# A helical minibinder against a bacterial CPCC domain protein

The starting design is a 93-residue minibinder that lays its second and third helices against the target, a bacterial cysteine-rich CPCC domain-containing protein.

Target sequence: MIERTCDLCAAARLTTWYHEDTVCWVADCEICDVPMVVWRRHGTAPPASELAHMTATLERVARERFGEFWVDGHRRNIPDHWHAHGRPQGAAALSWWTRRLRR

Starting binder: NEKERLLKFLKDLSEKLEEEVEERIKDDIDKEIKEEYKKSALKFISTEIKALSELVKMGLIDEEMLERAREMIEDELEDMLEDYEEAVAKENQ

The predicted pose of the binder on its target:
């Protein structure tokens, strides 16, 4: 299902994209500056197989970018469209903050 | 002593933000949805405060940098809490 007014359904290429397929895409979140995986369909409950695929894909991207990360499943800003973020933790979080605070 | 002052600032900030989460994420919506929002908010707070505390201990950030980090964390948390409250409002329509 595609919702015409949903920005995640629009899938505009505004940031770096790391992955895309028929299930999902992974790109940097404009607001958080961390990778997010976004389900192609509009809705809150992906099938288990697609959820596993999206989670694994996000983990691969976040691991490559940060090493240490956690998966934040909180549906931010558009709660009706499933997505998740890979956020840095541990040593990666220290580096991330250092870069952020130097601006 | 500056490190002790900055670490106390972070401890106080953590407690303030955790109390705000408890105050604003209540039993006004489905229990599973409520707990998901609360868990994410608390994990965000603990993860960011832990990272900033380590940077203070290492002497890598000063008071001005910490104040900017506080603003960024509070802004992000406010967005999360507003998202929750919007979800509650839609559920009650």
């Amino acid at each position: 299902m595609i919702e015409r007014t949903c920005d995640l359904c629009a899938a505009a290429r505004l940031t770096t994209w790391y992955h895309e397929d028929t299930v999902c895409w992974v790109a940097d979140c404009e607001i958080c500056d961390v990778p997010m995986v976004v389900w192609r369909r509009h809705g809150t409950a992906p099938p288990a197989s697609e959820l596993a695929h999206m989670t694994a894909t996000l983990e691969r991207v976040a691991r490559e970018r940060f090493g240490e990360f956690w998966v934040d499943g909180h549906r931010r800003n558009i709660p009706d469209h499933w997505h998740a973020h890979g956020r840095p933790q541990g040593a990666a979080a220290l580096s991330w903050w250092t870069r952020r605070l130097r601006r | 002593n500056e490190k002790e002052r900055l670490l106390k600032f972070l401890k106080d900030l953590s407690e303030k933000l955790e109390e705000e989460v408890e105050e604003r994420i209540k039993d006004d919506i489905d229990k599973e949805i409520k707990e998901e929002y609360k868990k994410s908010a608390l994990k965000f707070i603990s993860t960011e405060i832990k990272a900033l505390s380590e940077l203070v201990k290492m002497g890598l950030i000063d008071e001005e940098m910490l104040e900017r980090a506080r603003e960024m964390i509070e802004d992000e948390l406010e967005d999360m809490l507003e998202d929750y409250e919007e979800a509650v409002a839609k559920e009650n329509q």

All structures and outcomes here are computed, reflecting predicted interface quality without support from experiment.

Binder helix 2 runs past the target's D72, W70 and Q89 to a helix bearing A93, L94 and W97. Binder helix 3 meets that same target helix at W97, R100 and L101, then continues toward the target's R76 and R87. The target's W97 lies between the two binder helices.

## Around the target's W97 and Q89

The first mutant is E48I, in helix 2, where the glutamate lies against the target's W97 and forms a hydrogen bond with it. The predicted effect is strongly negative. Isoleucine still touches the ring, but the hydrogen bond is gone, as is the contact between binder A69 and W97. A tryptophan's ring NH is a hydrogen-bond donor, and a pure hydrocarbon probably leaves it without a partner.

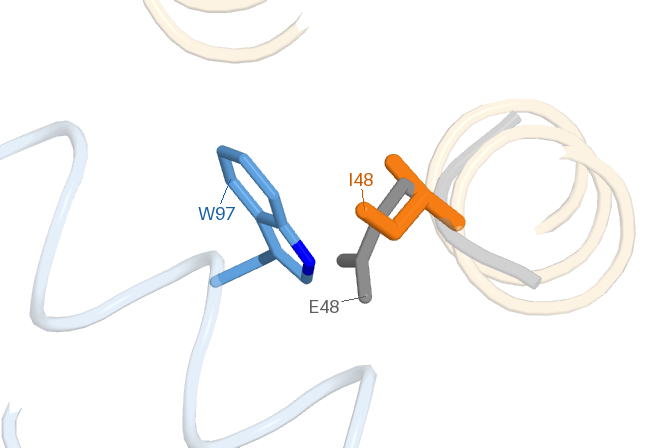
E48I beside target W97, with the old side chain in gray, the new one in orange and the target in blue. In every panel, a dashed line is a polar contact in that particular model; the description keeps to bonds found in a majority of the models.

T47G removes the neighboring threonine side chain, which rests on the target's Q89. The modelled interaction gets weaker. Glycine makes no lasting contact with the target, and its flexibility may also loosen helix 2.

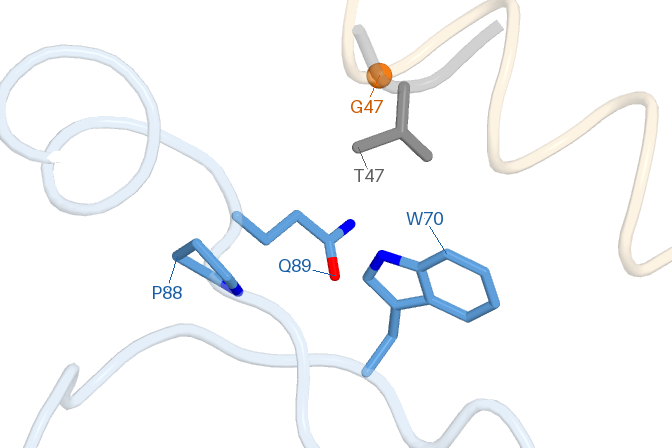
T47G with target W70, P88 and Q89.

In helix 3, A69L enlarges an alanine nestled against the target's W97 and L101. This is computed to be highly unfavorable, and the binder can no longer be placed reliably. The space probably fits a methyl group and little more.

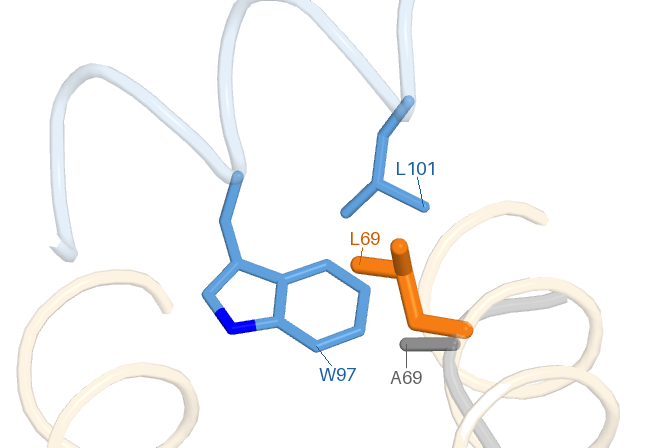
A69L overlaid on the earlier pose, with target W97 and L101.

L52R puts arginine in place of a helix 2 leucine that also touches the target's W97. The modelled interaction becomes much weaker, with no trustworthy arrangement of the two chains. A likely cause is the cost of taking a charge out of water and into a nonpolar contact.

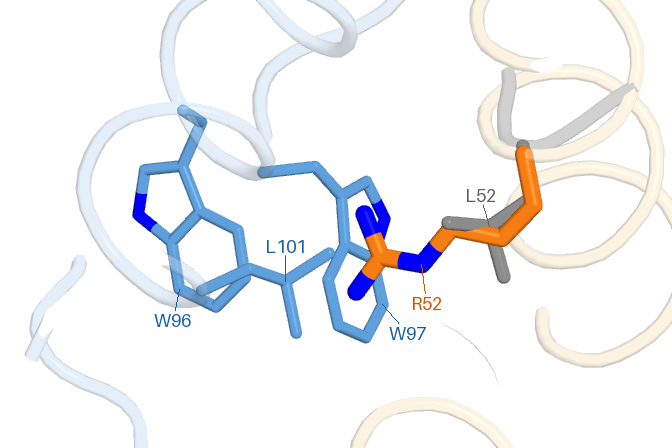
L52R overlaid on the earlier pose, with target W96, W97 and L101.

## Along the target's helix and the W70 strand

F44L/A51H alters two helix 2 residues: F44 grazes the target's W70, and A51 sits against its A93. The predicted effect is negative. H51 keeps the A93 contact, while L44 only brushes target R76. Binder T47 and L55 gain contacts with target W70 and W97, respectively, but binder E76 ends up near the like-charged target D72. That repulsion may contribute, though neither change can be blamed alone.

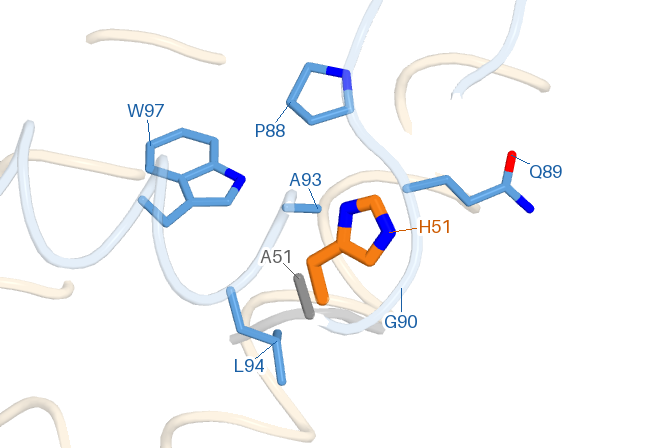
A51H with target Q89, A93, L94 and W97.

A51I changes only the alanine facing the target's A93. It is computed to be very unfavorable, leaving no dependable binding mode. Isoleucine branches close to the backbone and may hold apart two helices that need to approach closely.

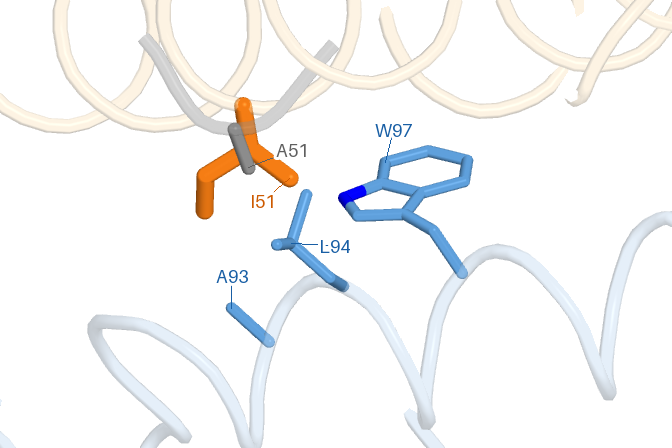
A51I with target A93, L94 and W97.

S40H/K43F replaces a helix 2 serine that hydrogen-bonds to the target's D72 and a lysine lying on its W70. The predicted effect is roughly neutral, so the starting design remains the running best. H40 keeps the D72 bond and also reaches W70, F43 takes over the lysine's contact, and binder A51 loses touch with target A93. This stretch seems to tolerate larger residues that preserve the local interactions.

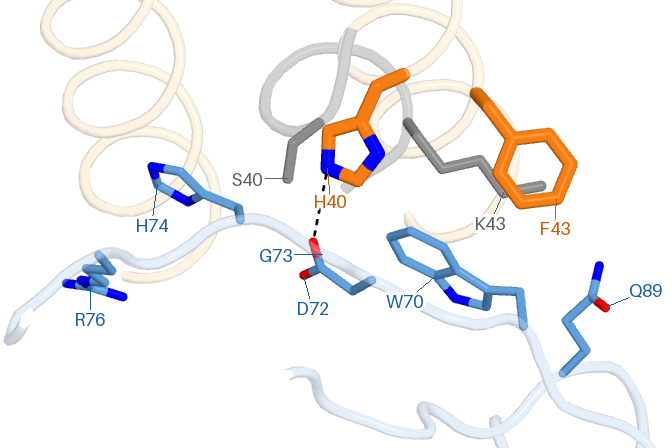
S40H/K43F with target W70, D72, H74 and Q89.

A69F introduces an aromatic ring where the binder's alanine meets target W97 and L101. The modelled interaction is far weaker, and the binder's placement becomes uncertain. As with leucine, crowding is the likely reason: matching hydrophobic chemistry helps only if the side chain fits.

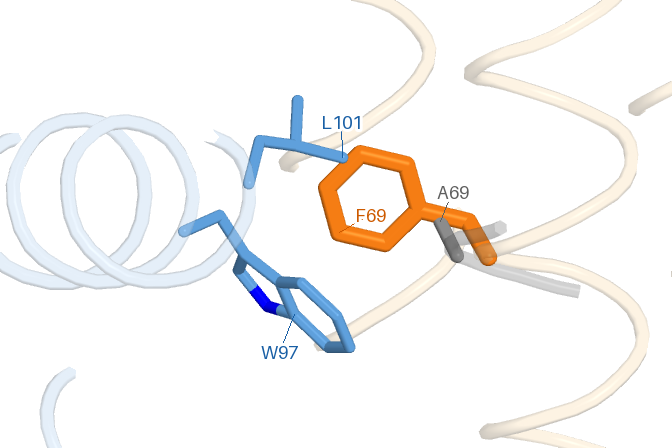
A69F with target W97 and L101.

T47V exchanges the threonine on the target's Q89 for a residue of nearly the same shape, with a methyl in place of the hydroxyl. The predicted effect is positive, and this mutant becomes the running best. Valine retains Q89 and, in this model, also reaches target W70. A fully nonpolar side chain probably suits the neighborhood of that ring without demanding extra room.

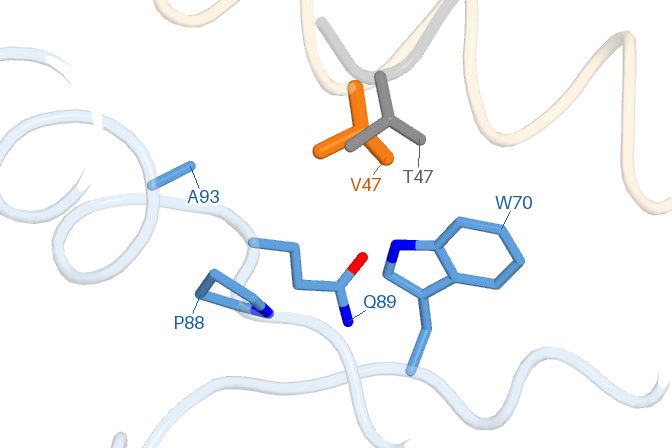
T47V with target W70, P88, Q89 and A93.

With V47 in place, K43L/E48A replaces two polar residues. K43 touches the target's W70 and now hydrogen-bonds to its Q89, while E48 bonds to its W97. The pair is computed to be strongly unfavorable, and no reliable complex emerges. Neither new side chain can form a hydrogen bond. The result echoes E48I, although K43L may share responsibility.

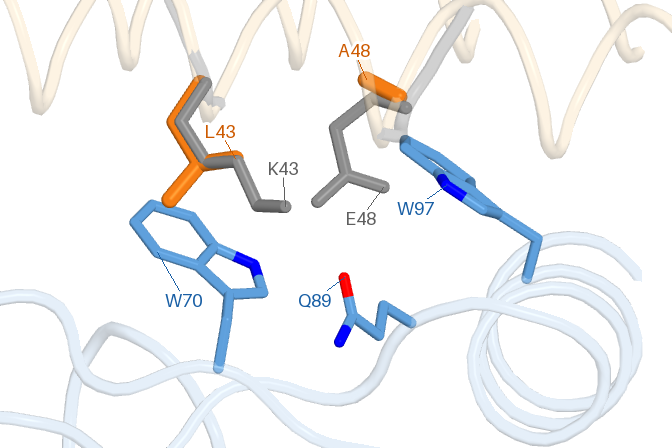
K43L/E48A overlaid on the earlier pose, with target W70, Q89 and W97.

## The W97 site and the target's loop around I78

E48N/A87K shortens the hydrogen-bonding partner of target W97 and replaces a helix 3 alanine that has no consistent target contact. The modelled interaction gets stronger, and both changes join V47 in the running best. N48 still touches W97 and bonds to it, so that bond needs no negative charge. K87 reaches target I78, presumably through its long hydrocarbon stem, while binder K43 gives up its bond to target Q89. Either change, or both, could account for the gain.

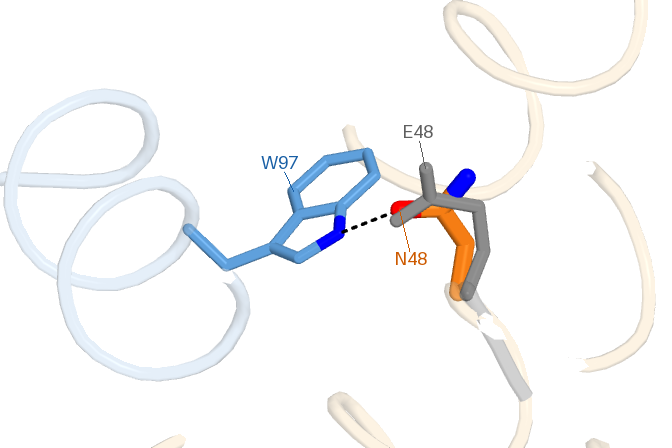
E48N beside target W97.

D62Q/M80G changes a binder loop aspartate with no regular target partner and a helix 3 methionine that skims the target's D72 and R87. The predicted effect is sharply negative, with no well-defined docking. Such light contacts do not explain the loss, but glycine within helix 3 may destabilize the binder itself.

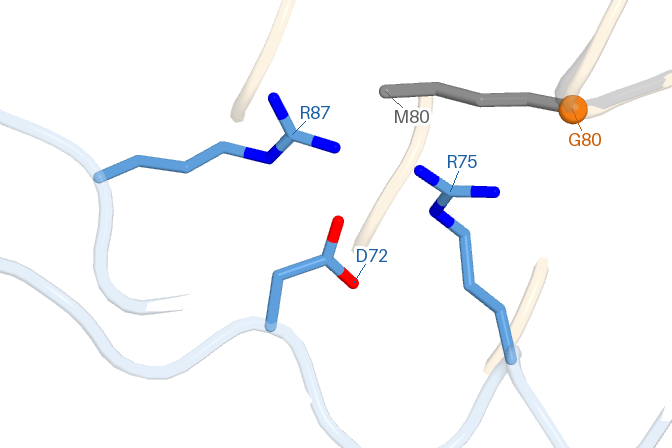
M80G overlaid on the earlier pose, with target D72, R75 and R87.

L52K/K87L replaces the leucine on the target's W97 and the lysine on its I78. The modelled interaction weakens greatly, and the binder has no convincing position. The resemblance to L52R suggests that a positive charge at binder position 52 is poorly tolerated, though K87L is not tested alone.

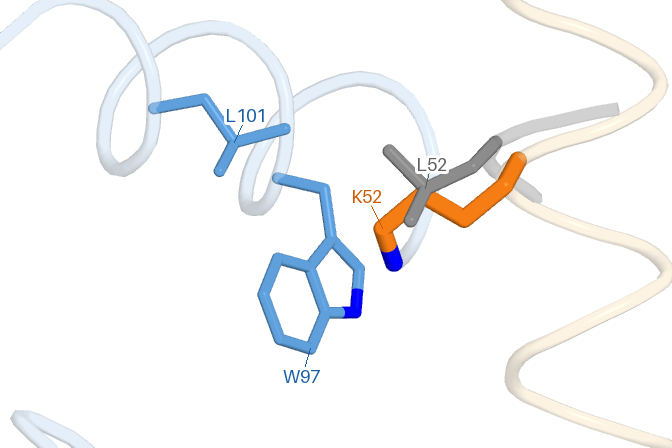
L52K with target W97 and L101.

## Between the target's W70 and Q89

V47F puts a ring in place of the valine, whose steady partner in the running best is the target's Q89. The change is computed to be highly unfavorable. Phenylalanine touches both W70 and Q89 on the target, but a distant salt bridge between binder K90 and target D80 disappears. The added bulk may shift the whole binder, so that a local contact comes at a cost elsewhere.

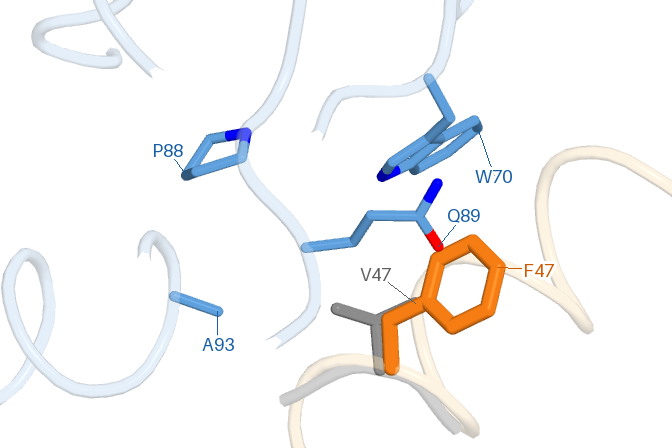
V47F with target W70, P88, Q89 and A93.

V47W/D83E places a larger ring at that Q89 contact and lengthens a helix 3 aspartate that forms a salt bridge with the target's R76. The predicted effect is negative. W47 spreads over target W70, R87, P88 and W96 and hydrogen-bonds to the P88 backbone, while E83 loses the salt bridge and only grazes the loop. Binder S40 trades its bond to target D72 for contact with H74, and binder F44 and A51 part from target W70 and A93. The ring's new interactions may partly repay the disruption its size causes.

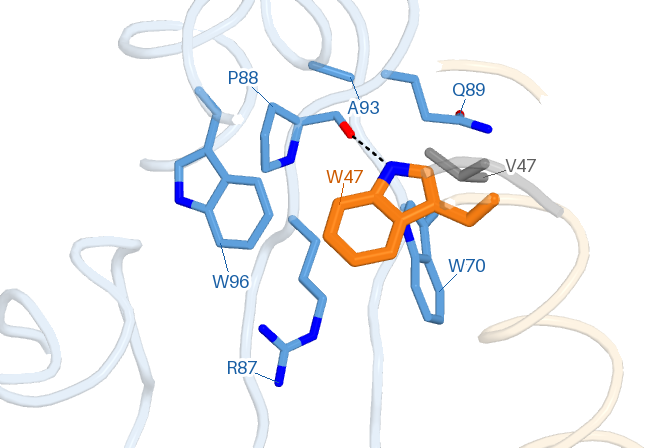
V47W with target W70, R87, P88, Q89 and W96.

## The target's helix and the loop around H74

A51K/L52A lengthens the residue facing the target's A93 and trims the one against its W97. The modelled interaction gets much weaker, and the chains have no settled arrangement. Lysine may crowd a tight spot while alanine leaves the tryptophan less covered, but the two effects cannot be separated.

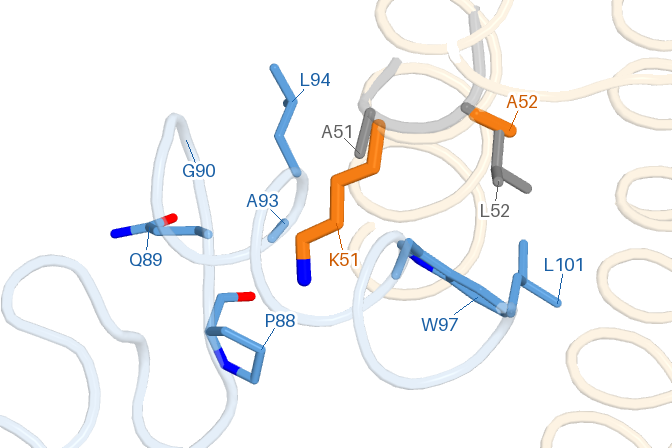
A51K/L52A overlaid on the earlier pose, with target A93, L94, W97 and L101.

R68M/A69N alters adjacent helix 3 residues. R68 lies along the target's L101 and hydrogen-bonds to its backbone, and A69 touches target W97 and L101. The predicted effect is strongly negative, leaving the binding geometry unresolved. Methionine cannot donate the arginine's hydrogen bond, and asparagine brings bulk and polarity to a snug nonpolar site. Either could be responsible.

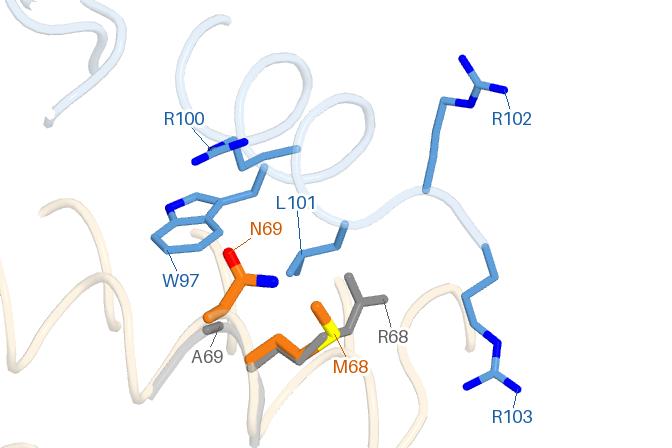
R68M/A69N overlaid on the earlier pose, with target W97, R100, L101 and R103.

Y37E/M80E makes two lightly engaged residues acidic: Y37, in helix 2, brushes the target's H74, R75, N77 and I78, and M80 skims its D72 and R87. This is computed to be unfavorable. E37 rests on target H74, E80 makes only glancing contact with H74 and R76, and binder K90 loses its salt bridge to target D80. Neither glutamate forms a salt bridge, suggesting that merely being near arginines is not enough.

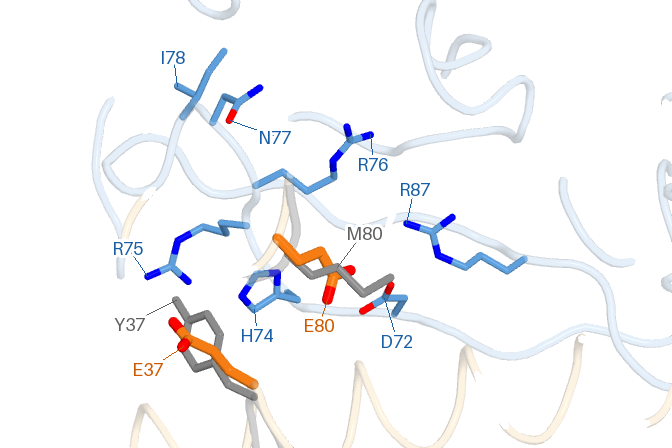
Y37E/M80E with target D72, H74, R75, R76 and R87.

A51L puts leucine in place of the alanine against the target's A93. The modelled interaction is far weaker, with no credible placement of the binder. Leucine suits helices well, so size is the likelier problem, in keeping with the other larger residues tried here.

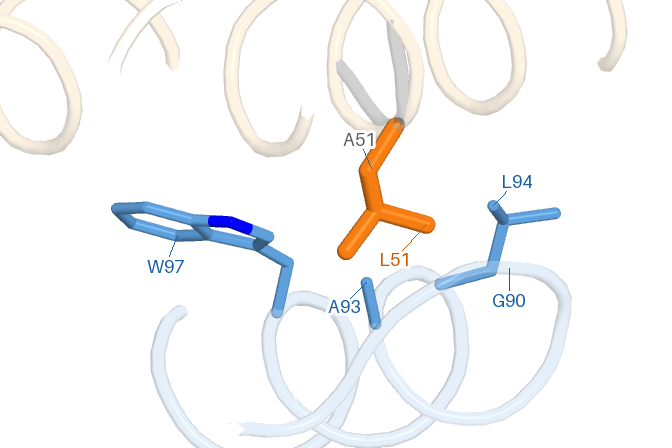
A51L overlaid on the earlier pose, with target G90, A93, L94 and W97.

## The whole interface

The best design overall is T47V/E48N/A87K. Its modelled interaction is much stronger than that of the starting design, and its interface is predicted with confidence.

Final binder: NEKERLLKFLKDLSEKLEEEVEERIKDDIDKEIKEEYKKSALKFISVNIKALSELVKMGLIDEEMLERAREMIEDELEDMLEDYEEKVAKENQ

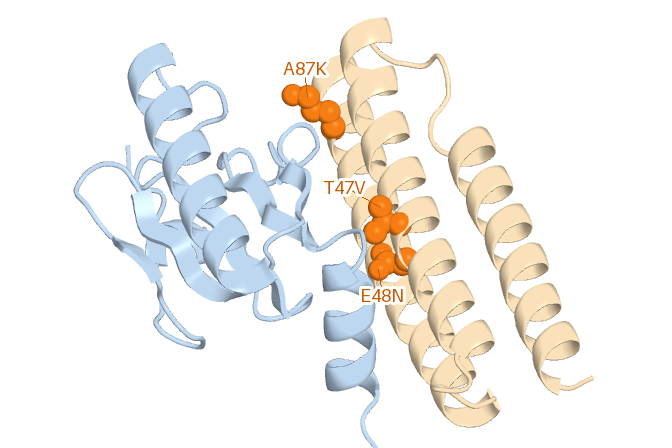
The final complex, with the target in pale blue, the binder in pale orange and the side chains of T47V/E48N/A87K as orange spheres.

The predictions favor a binder that fits closely around the target's W97. That calls for a hydrogen-bond acceptor at binder position 48, such as asparagine, and nonpolar side chains at L52, A69, M72 and I73, although the last two are never varied. Alanine is preferred at binder positions 51 and 69, and compact, nonpolar valine at 47.

Around this core, the favored design keeps hydrogen bonds from binder S40 to target D72 and from binder R68 to the target's L101 backbone. Binder E64, E76, D83 and K90 form salt bridges with target R103, R87, R76 and D80, respectively, and binder K87 rests on target I78. Binder positions 40 and 43 appear to allow some variety.

The predictions argue against enlarging the binder's two interface alanines, placing a positive charge at 52, removing the hydrogen bond at 48, putting an aromatic ring at 47, or introducing glycine into the contacting helices. They favor side chains that fit the available space and leave the surrounding contacts intact.